Scientist: A phenylalanine stands out on one helix of this site, between a small glycine and a run of mostly polar neighbours. The target is a Phd/YefM family type II antitoxin from Hyphobacterium sp., and the binder is an 88-residue minibinder.

Target: MKTYTATEAKNKFGQLLDDAQREPVRIEKHGRRPMVVMTEEAYEFHLLMQQPEIREAVSEGFAQADRGETVDGRTALLRLKEEIANSAVASADD

Starting binder: MIEKILDKLIKVFDEEKSNLASAKVYRKKGKYYIILAGFKSSPKIFELIKEALKEELKELKKKKKGKSIKIRKYIYGDREFIEIVFEE

Here is the predicted structure of the unmutated complex.
């Protein structure tokens, strides 16, 4: 993670924004808590992954893909549609 | 609305002959979350999904001010997934 001082962030704001496109950027100022600048997409990803059910679904999907354990998308989505009709989703709700 | 959205997603993936590792739906606090993961990365699939669901987006805006379908692609390392979120 690249770190800017407050003065550097002020003087090089355009460069800071370009750097933030690649990975989150930290801003420091003496006497203040550090701040992070990130893309809106990075922020939304962080919020989404705070939900355990979604984190598990994404992680399992990635692991299955890495092992070559995929099915055609039509079949996968038809299974999902059937699960919803049987109220399987409602039983996992809080 | 969820069944209409799923029917359109089924058409997109069938026509593109695209694979999936995971397709899940979660309902939490009045929102549906559709998570699609483990497909081959393709700008075409994401754009086709957005186009296919364009009318559902209009319908939600028309019925309930400020509500919409959010369709987002997330990239995590060299992998990606698609999230579709909407309120019923």
């Amino acid at each position: 993670m690249k770190t800017y001082t407050a003065t550097e962030a002020k003087n090089k704001f355009g460069q800071l924004l370009d750097d933030a496109q690649r990975e989150p950027v930290r801003i420091e100022k003496h006497g203040r808590r550090p701040m992070v600048v990130m893309t809106e997409e990075a922020y939304e990803f962080h919020l989404l992954m705070q939900q355990p059910e979604i984190r598990e679904a994404v992680s399992e999907g990635f692991a299955q893909a890495d092992r070559g354990e995929t099915v055609d998308g039509r079949t996968a989505l038809l299974r999902l549609k059937e699960e919803i009709a049987n109220s399987a989703v409602a039983s996992a709700d809080d | 609305m969820i069944e209409k959205i799923l029917d359109k997603l089924i058409k997109v993936f069938d026509e593109e002959k695209s694979n999936l590792a995971s397709a899940k739906v979660y309902r939490k606090k009045g929102k549906y979350y559709i998570i699609l993961a483990g497909f081959k990365s393709s700008p075409k699939i994401f754009e086709l999904i957005k186009e296919a669901l364009k009318e559902e987006l209009k319908e939600l805006k028309k019925k309930k001010k400020g509500k919409s379908i959010k369709i987002r692609k997330y990239i995590y390392g060299d992998r990606e997934f698609i999230e579709i979120v909407f309120e019923e």

Colleague: That is the target's Phe62. Every structure and binding change here is computed, not measured. Substitutions are in the binder, and the residues they touch are the target's.

Scientist: Ile75, on the binder's third strand, makes no lasting contact. What happens to binding with Ile75→Val?

Colleague: It likely stays put. Valine makes none either, so the starting design remains the incumbent.

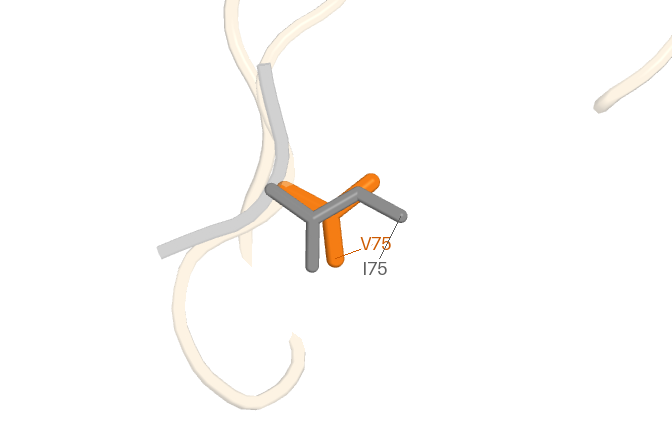
Ile75→Val, with no target residue near enough to draw; close-ups show old side chains gray, new ones orange and target residues blue. Here and below, any dashes link polar atoms that lie close in one sampled model; only those that persist from model to model count as bonds in the text.

Scientist: Ile10 touches target Leu77 and Leu78, Asn19 meets Thr70 and Val71, and Ile35 meets Ile54. Does Ile10→Tyr + Asn19→Tyr + Ile35→Tyr destabilise the association?

Colleague: Yes, it is predicted to. The candidate has no reliable placement, so crowding by the rings is only a guess.

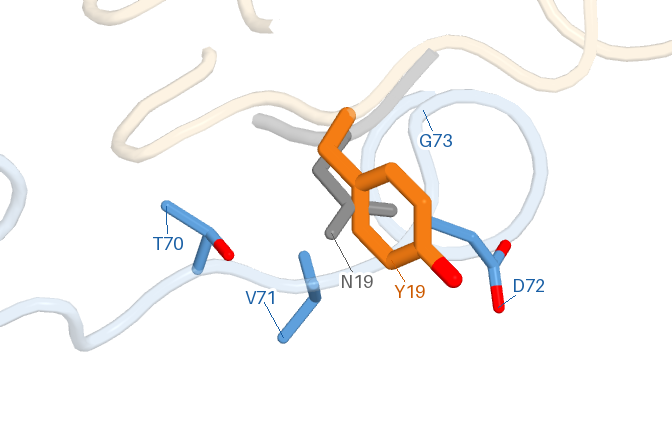
Asn19→Tyr beside target Thr70, Val71, Asp72 and Gly73.

Scientist: On strand four, Arg79 touches target Phe62 and pairs with Asp66, Glu80 grazes Phe62, and Phe81 covers Phe45, Leu48, Val58 and Phe62. Does Arg79→Asn + Glu80→Ala + Phe81→Leu favour complex formation?

Colleague: Formation looks unaffected in the model. Asn79 hydrogen-bonds to Asp66 and Leu81 keeps Val58 and Phe62, which may suffice.

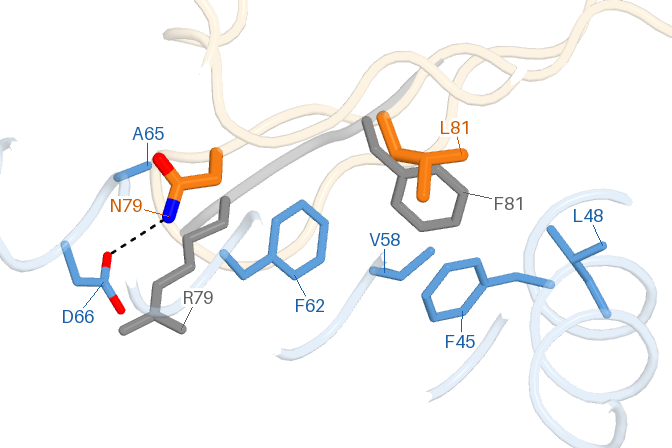
Phe81→Leu and Arg79→Asn near target Val58, Phe62 and Asp66.

Scientist: Tyr26, on strand one, lies against target Glu53, Ile54 and Ala57, hydrogen-bonding to Glu53's backbone. Is binding better or worse after Tyr26→Lys?

Colleague: Neither, it should be similar. Lysine touches only Glu53, so the ring seems dispensable.

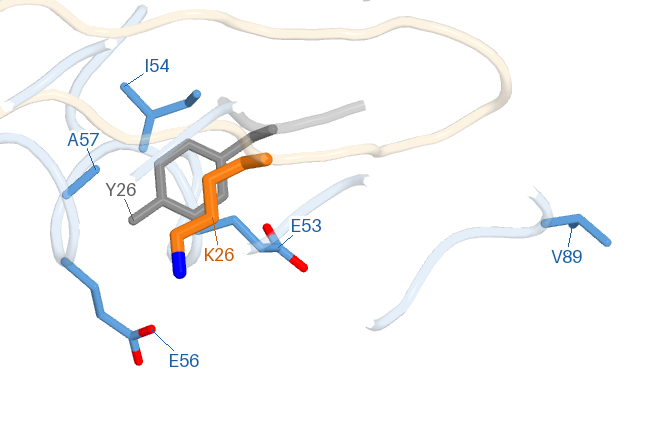
Tyr26→Lys near target Glu53, Ile54 and Ala57.

Scientist: Suppose we introduce Leu6→Trp + Ile35→His, where the old residues touch target Lys81 and Ile54 respectively?

Colleague: Binding would probably weaken. No trustworthy arrangement emerges, so contacts cannot say which substitution is responsible.

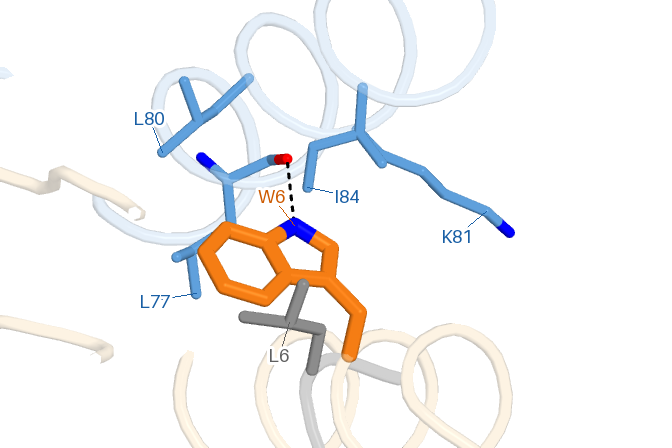
Leu6→Trp near target Leu77, Leu80, Lys81 and Ile84.

Scientist: Tyr33 rests on target Ile54, and Phe81 on the patch around Phe62. Could Tyr33→Ser + Phe81→Ile boost binding?

Colleague: No, it likely stays level. Ser33 loses contact, but Ile81 holds Phe45, Val58 and Phe62, presumably hydrophobic enough for that patch.

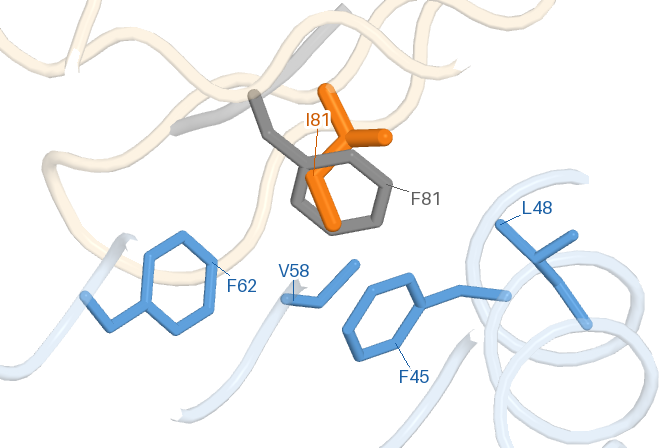
Phe81→Ile with target Phe45, Leu48, Val58 and Phe62.

Scientist: Loop residue Asn19 hydrogen-bonds to target Thr70 and touches Val71. What happens with Asn19→Val?

Colleague: Binding likely holds steady. Valine leans on both, suggesting the hydrogen bond is replaceable.

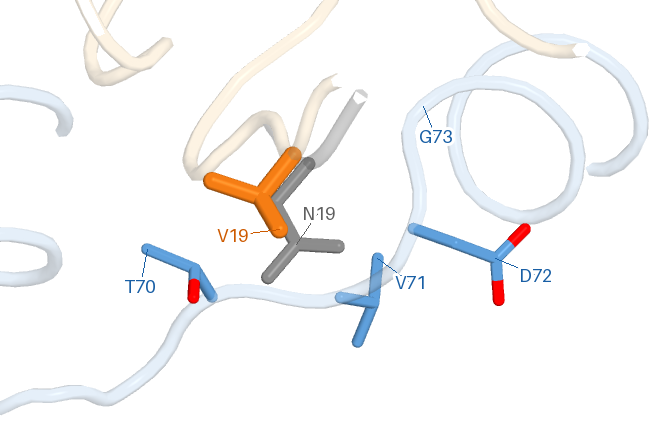
Asn19→Val beside target Thr70 and Val71.

Scientist: Ala37, on strand two, only brushes target Gly61 and Phe62. Does Ala37→Ile make the association less stable?

Colleague: No, it is predicted to become more stable, making this the incumbent. Isoleucine sits against Val58, Gly61 and Phe62. Glycine has no side chain, so it probably leaves a hollow that isoleucine fills.

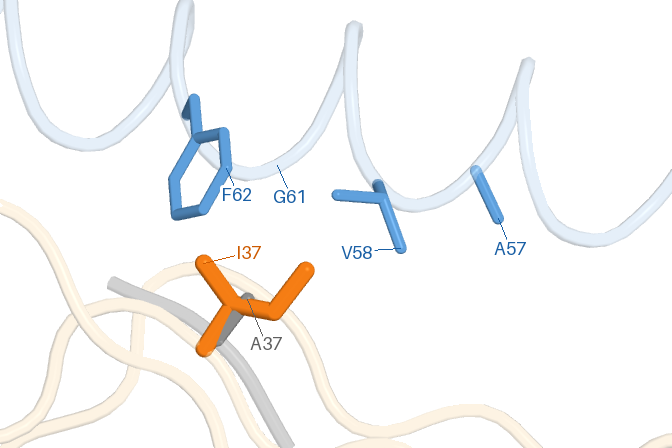
Ala37→Ile with target Ala57, Val58, Gly61 and Phe62.

Scientist: Asp14, on the binder's first helix, touches target Arg74. Is complex formation favoured or disfavoured by Asp14→Glu?

Colleague: Neither, by prediction. The longer acid forms a salt bridge with Arg74, but water may compete for those charges. The incumbent stays.

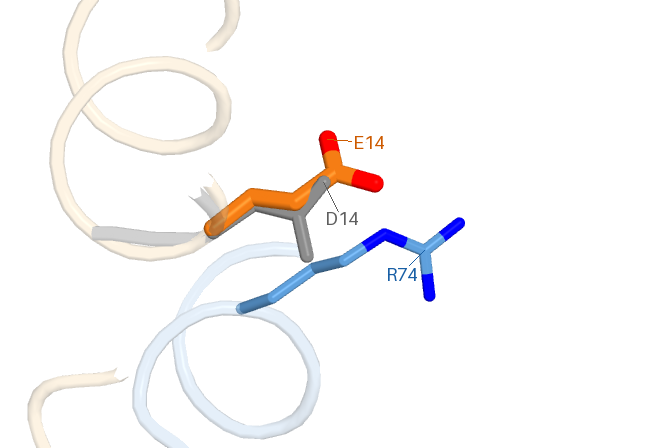
Asp14→Glu beside target Arg74.

Scientist: Take Asp14→Glu + Tyr26→Leu + Tyr76→Arg. The old residues touch target Arg74, the Glu53–Ile54–Ala57 patch and Phe45, respectively. Better or worse?

Colleague: Better, the model says, and all three carry forward. Glu14 pairs with Arg74, Leu26 keeps Glu53 and Ile54, and Arg76 pairs with Glu41 while lying against Phe45 and Phe62. Arginine plausibly suits that mixed acidic and aromatic surface, though its contribution isn't isolated.

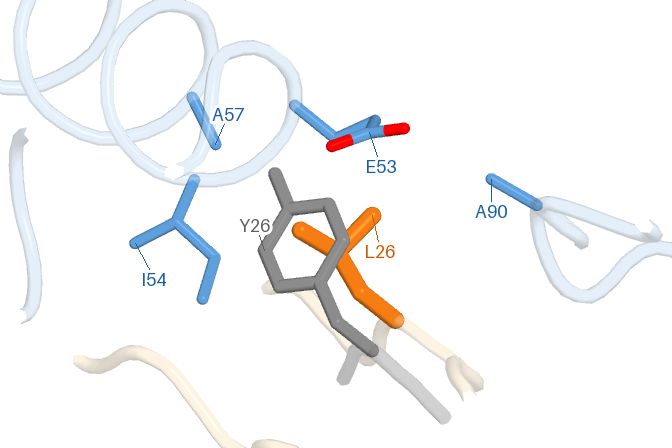
Tyr26→Leu near target Glu53, Ile54 and Ala57.

Scientist: Ser18's backbone hydrogen-bonds to target Gly73, and Phe81 still covers Phe45, Leu48, Val58 and Phe62. Suppose we introduce Ser18→Ala + Phe81→Leu?

Colleague: Binding would likely improve, and this becomes the incumbent. Ala18 keeps the backbone bond, Leu81 retains Val58 and Phe62, and binder Ala23 now reaches target Leu80. The contacts don't clearly explain the gain, and Leu81 appeared earlier in a neutral combination.

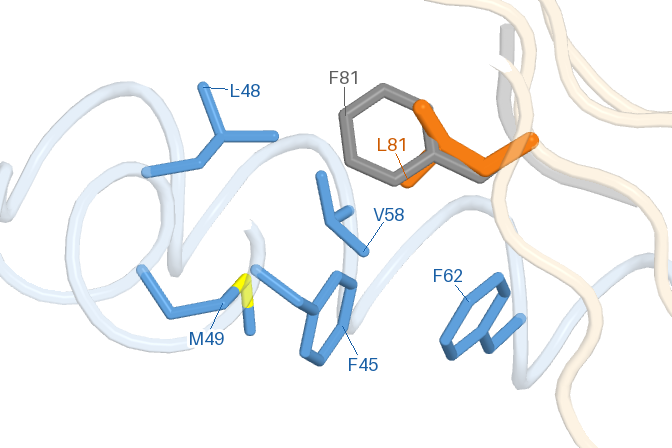
Phe81→Leu near target Phe45, Leu48, Val58 and Phe62.

Scientist: Ala18 holds that Gly73 bond, while Tyr33 now touches target Leu48 and Ile54 and hydrogen-bonds to Gln51. Could Ala18→Pro + Tyr33→Ile boost binding?

Colleague: No, it likely stays level. Proline preserves the backbone bond and isoleucine keeps only Ile54, so tyrosine's extra contacts seem optional.

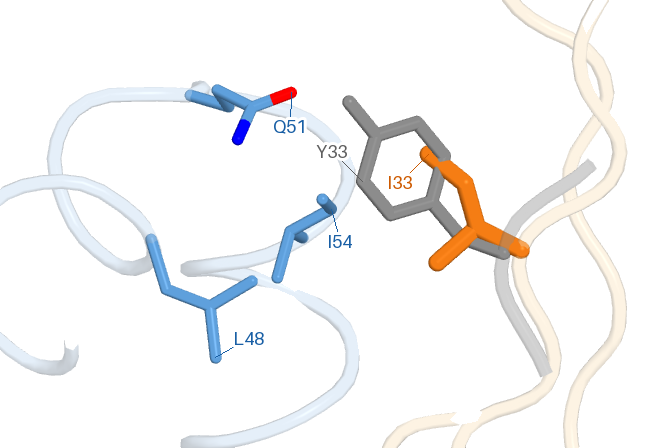
Tyr33→Ile with target Leu48, Gln51 and Ile54.

Scientist: Leu20 touches target Gly73 and bonds backbone to backbone with Val71. Ala21 meets Gln64 and Ala65, and Ser22 skims Gly61 and Gln64. What happens with Leu20→Ala + Ala21→Gly + Ser22→Phe?

Colleague: Predicted binding drops sharply. Phe22 spreads from Ala57 to Gln64, but Ala20 and Gly21 hardly reach the target and the Val71 bond disappears. The segment may have lost its close fit.

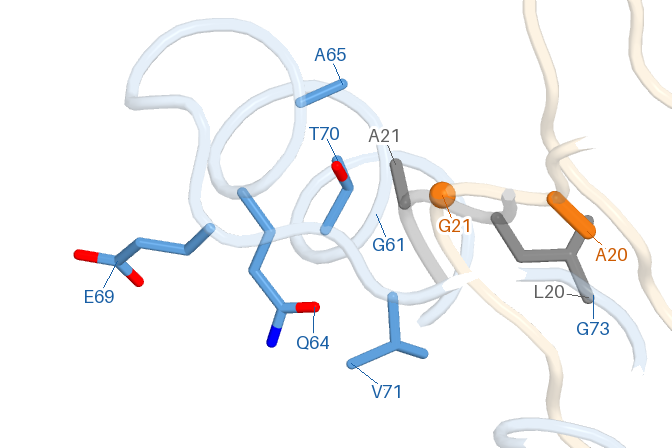
Leu20→Ala and Ala21→Gly near target Gln64, Ala65, Val71 and Gly73.

Scientist: Ile37 covers target Val58, Gly61 and Phe62, Glu56 has no stable partner, and Arg79 touches Phe62 and Ala65 and pairs with Asp66. Does Ile37→Val + Glu56→Leu + Arg79→Asn destabilise the association?

Colleague: Yes, in the prediction. Val37 loses Val58, Leu56 stays out of contact, and Asn79 trades the salt bridge for a hydrogen bond. Asn79 was tolerated before, so poorer filling at 37 is a plausible but unproven cause.

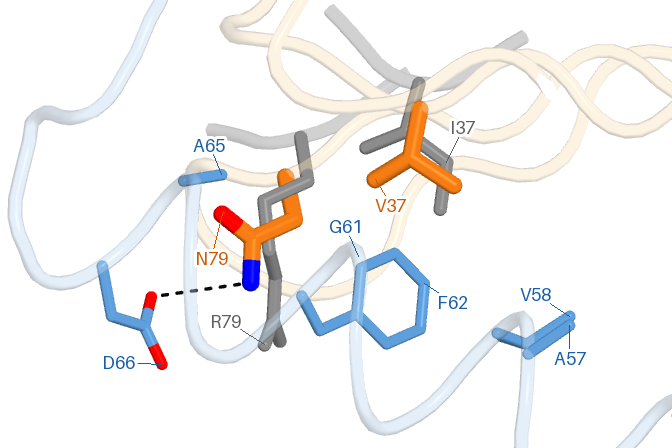
Ile37→Val and Arg79→Asn near target Val58, Gly61, Phe62 and Asp66.

Scientist: Asn19 now touches just target Val71. Does Asn19→Phe favour or disfavour the complex?

Colleague: Neither is expected. The ring adds Thr70 and Asp72, but this largely polar loop seems to offer little reward for covering it.

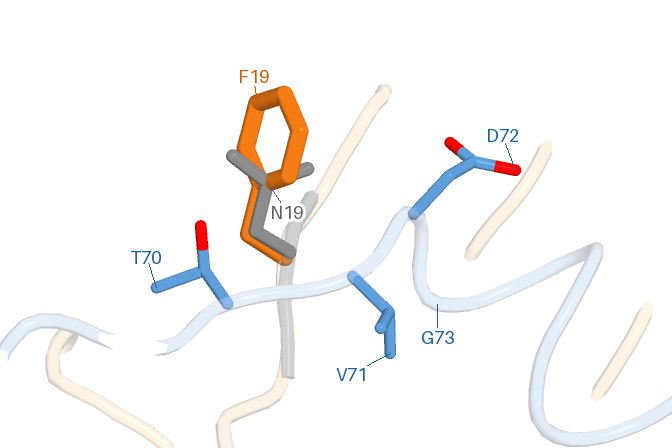
Asn19→Phe beside target Thr70, Val71 and Asp72.

Scientist: Helix residue Phe13 lies against target Gly73 and Leu77. Better or worse after Phe13→Ile?

Colleague: It should be similar. Isoleucine keeps both partners, so aromaticity appears unnecessary there.

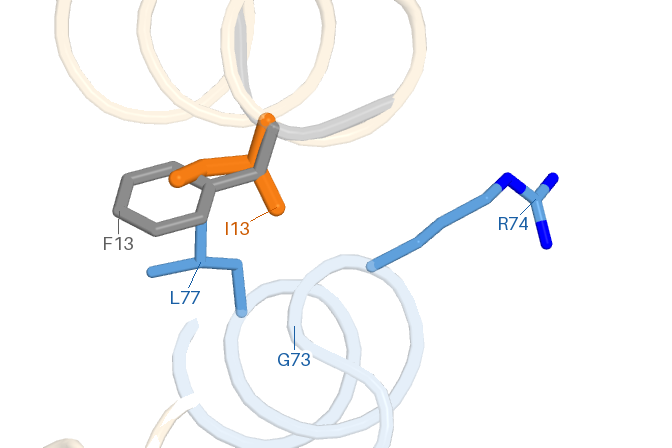
Phe13→Ile near target Gly73, Arg74 and Leu77.

Scientist: Asp7 pairs with target Lys81, Ala18 bonds to Gly73, and Ala21 meets Gln64 and Ala65. Suppose we introduce Asp7→Val + Ala18→Arg + Ala21→Gln?

Colleague: Binding would probably weaken a great deal. Val7 touches Lys81 without a salt bridge, Arg18 keeps the backbone bond, and Gln21 meets Ala65 and Thr70, which binder Phe39 loses. Crowding at 21 or the lost charge pair could be responsible.

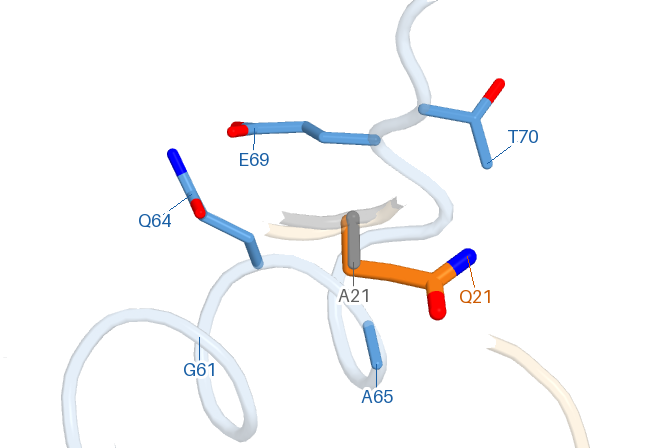
Ala21→Gln near target Gln64, Ala65 and Thr70.

Scientist: Binder Leu81 rests on target Val58 and Phe62. Could Leu81→Asn boost binding?

Colleague: No, it likely reduces it severely. Asparagine only grazes Phe62. It is about leucine's size, so polarity against a hydrophobic patch is the probable trouble.

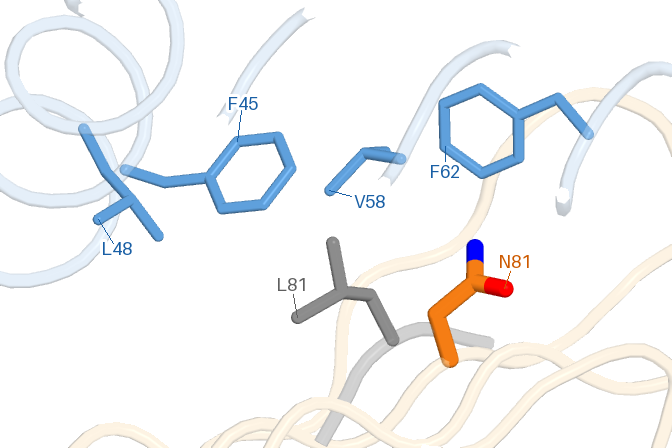
Leu81→Asn with target Phe45, Leu48, Val58 and Phe62.

Scientist: And what happens with Leu81→Arg, at that same Val58 and Phe62 contact?

Colleague: Binding likely falls steeply. Arginine finds no lasting partner, and binder Tyr74 loses target Glu41, Glu44 and Phe45. The patch apparently rejects a charge, disturbing neighbouring contacts.

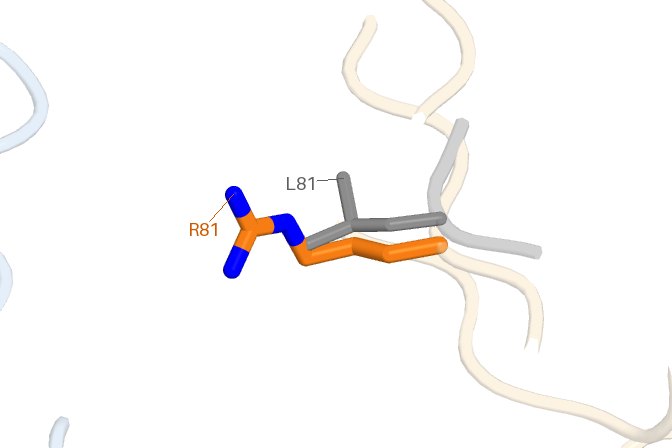
Leu81→Arg, with the old binder laid onto the new pose and no target residue near enough to draw.

Scientist: Which design comes out best overall?

Colleague: The incumbent, carrying Asp14→Glu + Ser18→Ala + Tyr26→Leu + Ala37→Ile + Tyr76→Arg + Phe81→Leu. It is predicted to bind far better than the start, with a confidently modelled interface.

Final binder: MIEKILDKLIKVFEEEKANLASAKVLRKKGKYYIILIGFKSSPKIFELIKEALKEELKELKKKKKGKSIKIRKYIRGDRELIEIVFEE

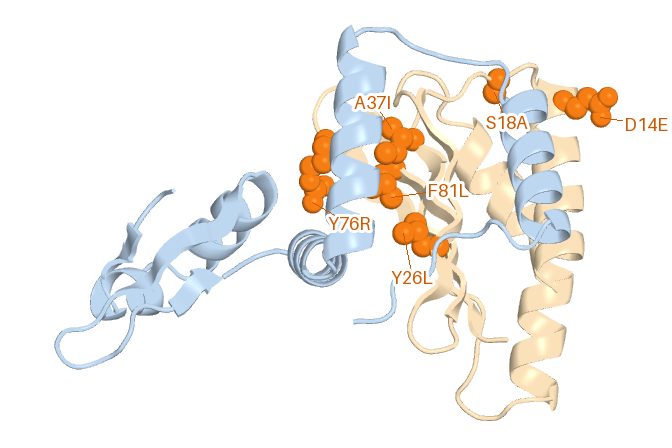
The final complex, target pale blue and binder pale orange, with side chains that differ from the start as orange spheres.

Scientist: So what does this target want?

Colleague: The predictions favour hydrophobic side chains against target Val58, Gly61 and Phe62, with isoleucine at binder position 37 and leucine at 81. Around them, binder Arg76 and Arg79 pair with target Glu41 and Asp66. The binder's first helix lays hydrophobic residues along target Leu77, Leu78 and Ile84, with acids facing Arg74 and Lys81, while binder positions 18 and 20 make backbone bonds to target Gly73 and Val71.

Binder positions 13, 19, 26 and 33 look tolerant of the changes tried. The clearest thing to avoid is a polar or charged residue at binder position 81. Less certainly, since those substitutions came in groups, the predictions favour keeping Asp7, Leu20 and Ala21, and avoiding rings at 6, 10 and 35.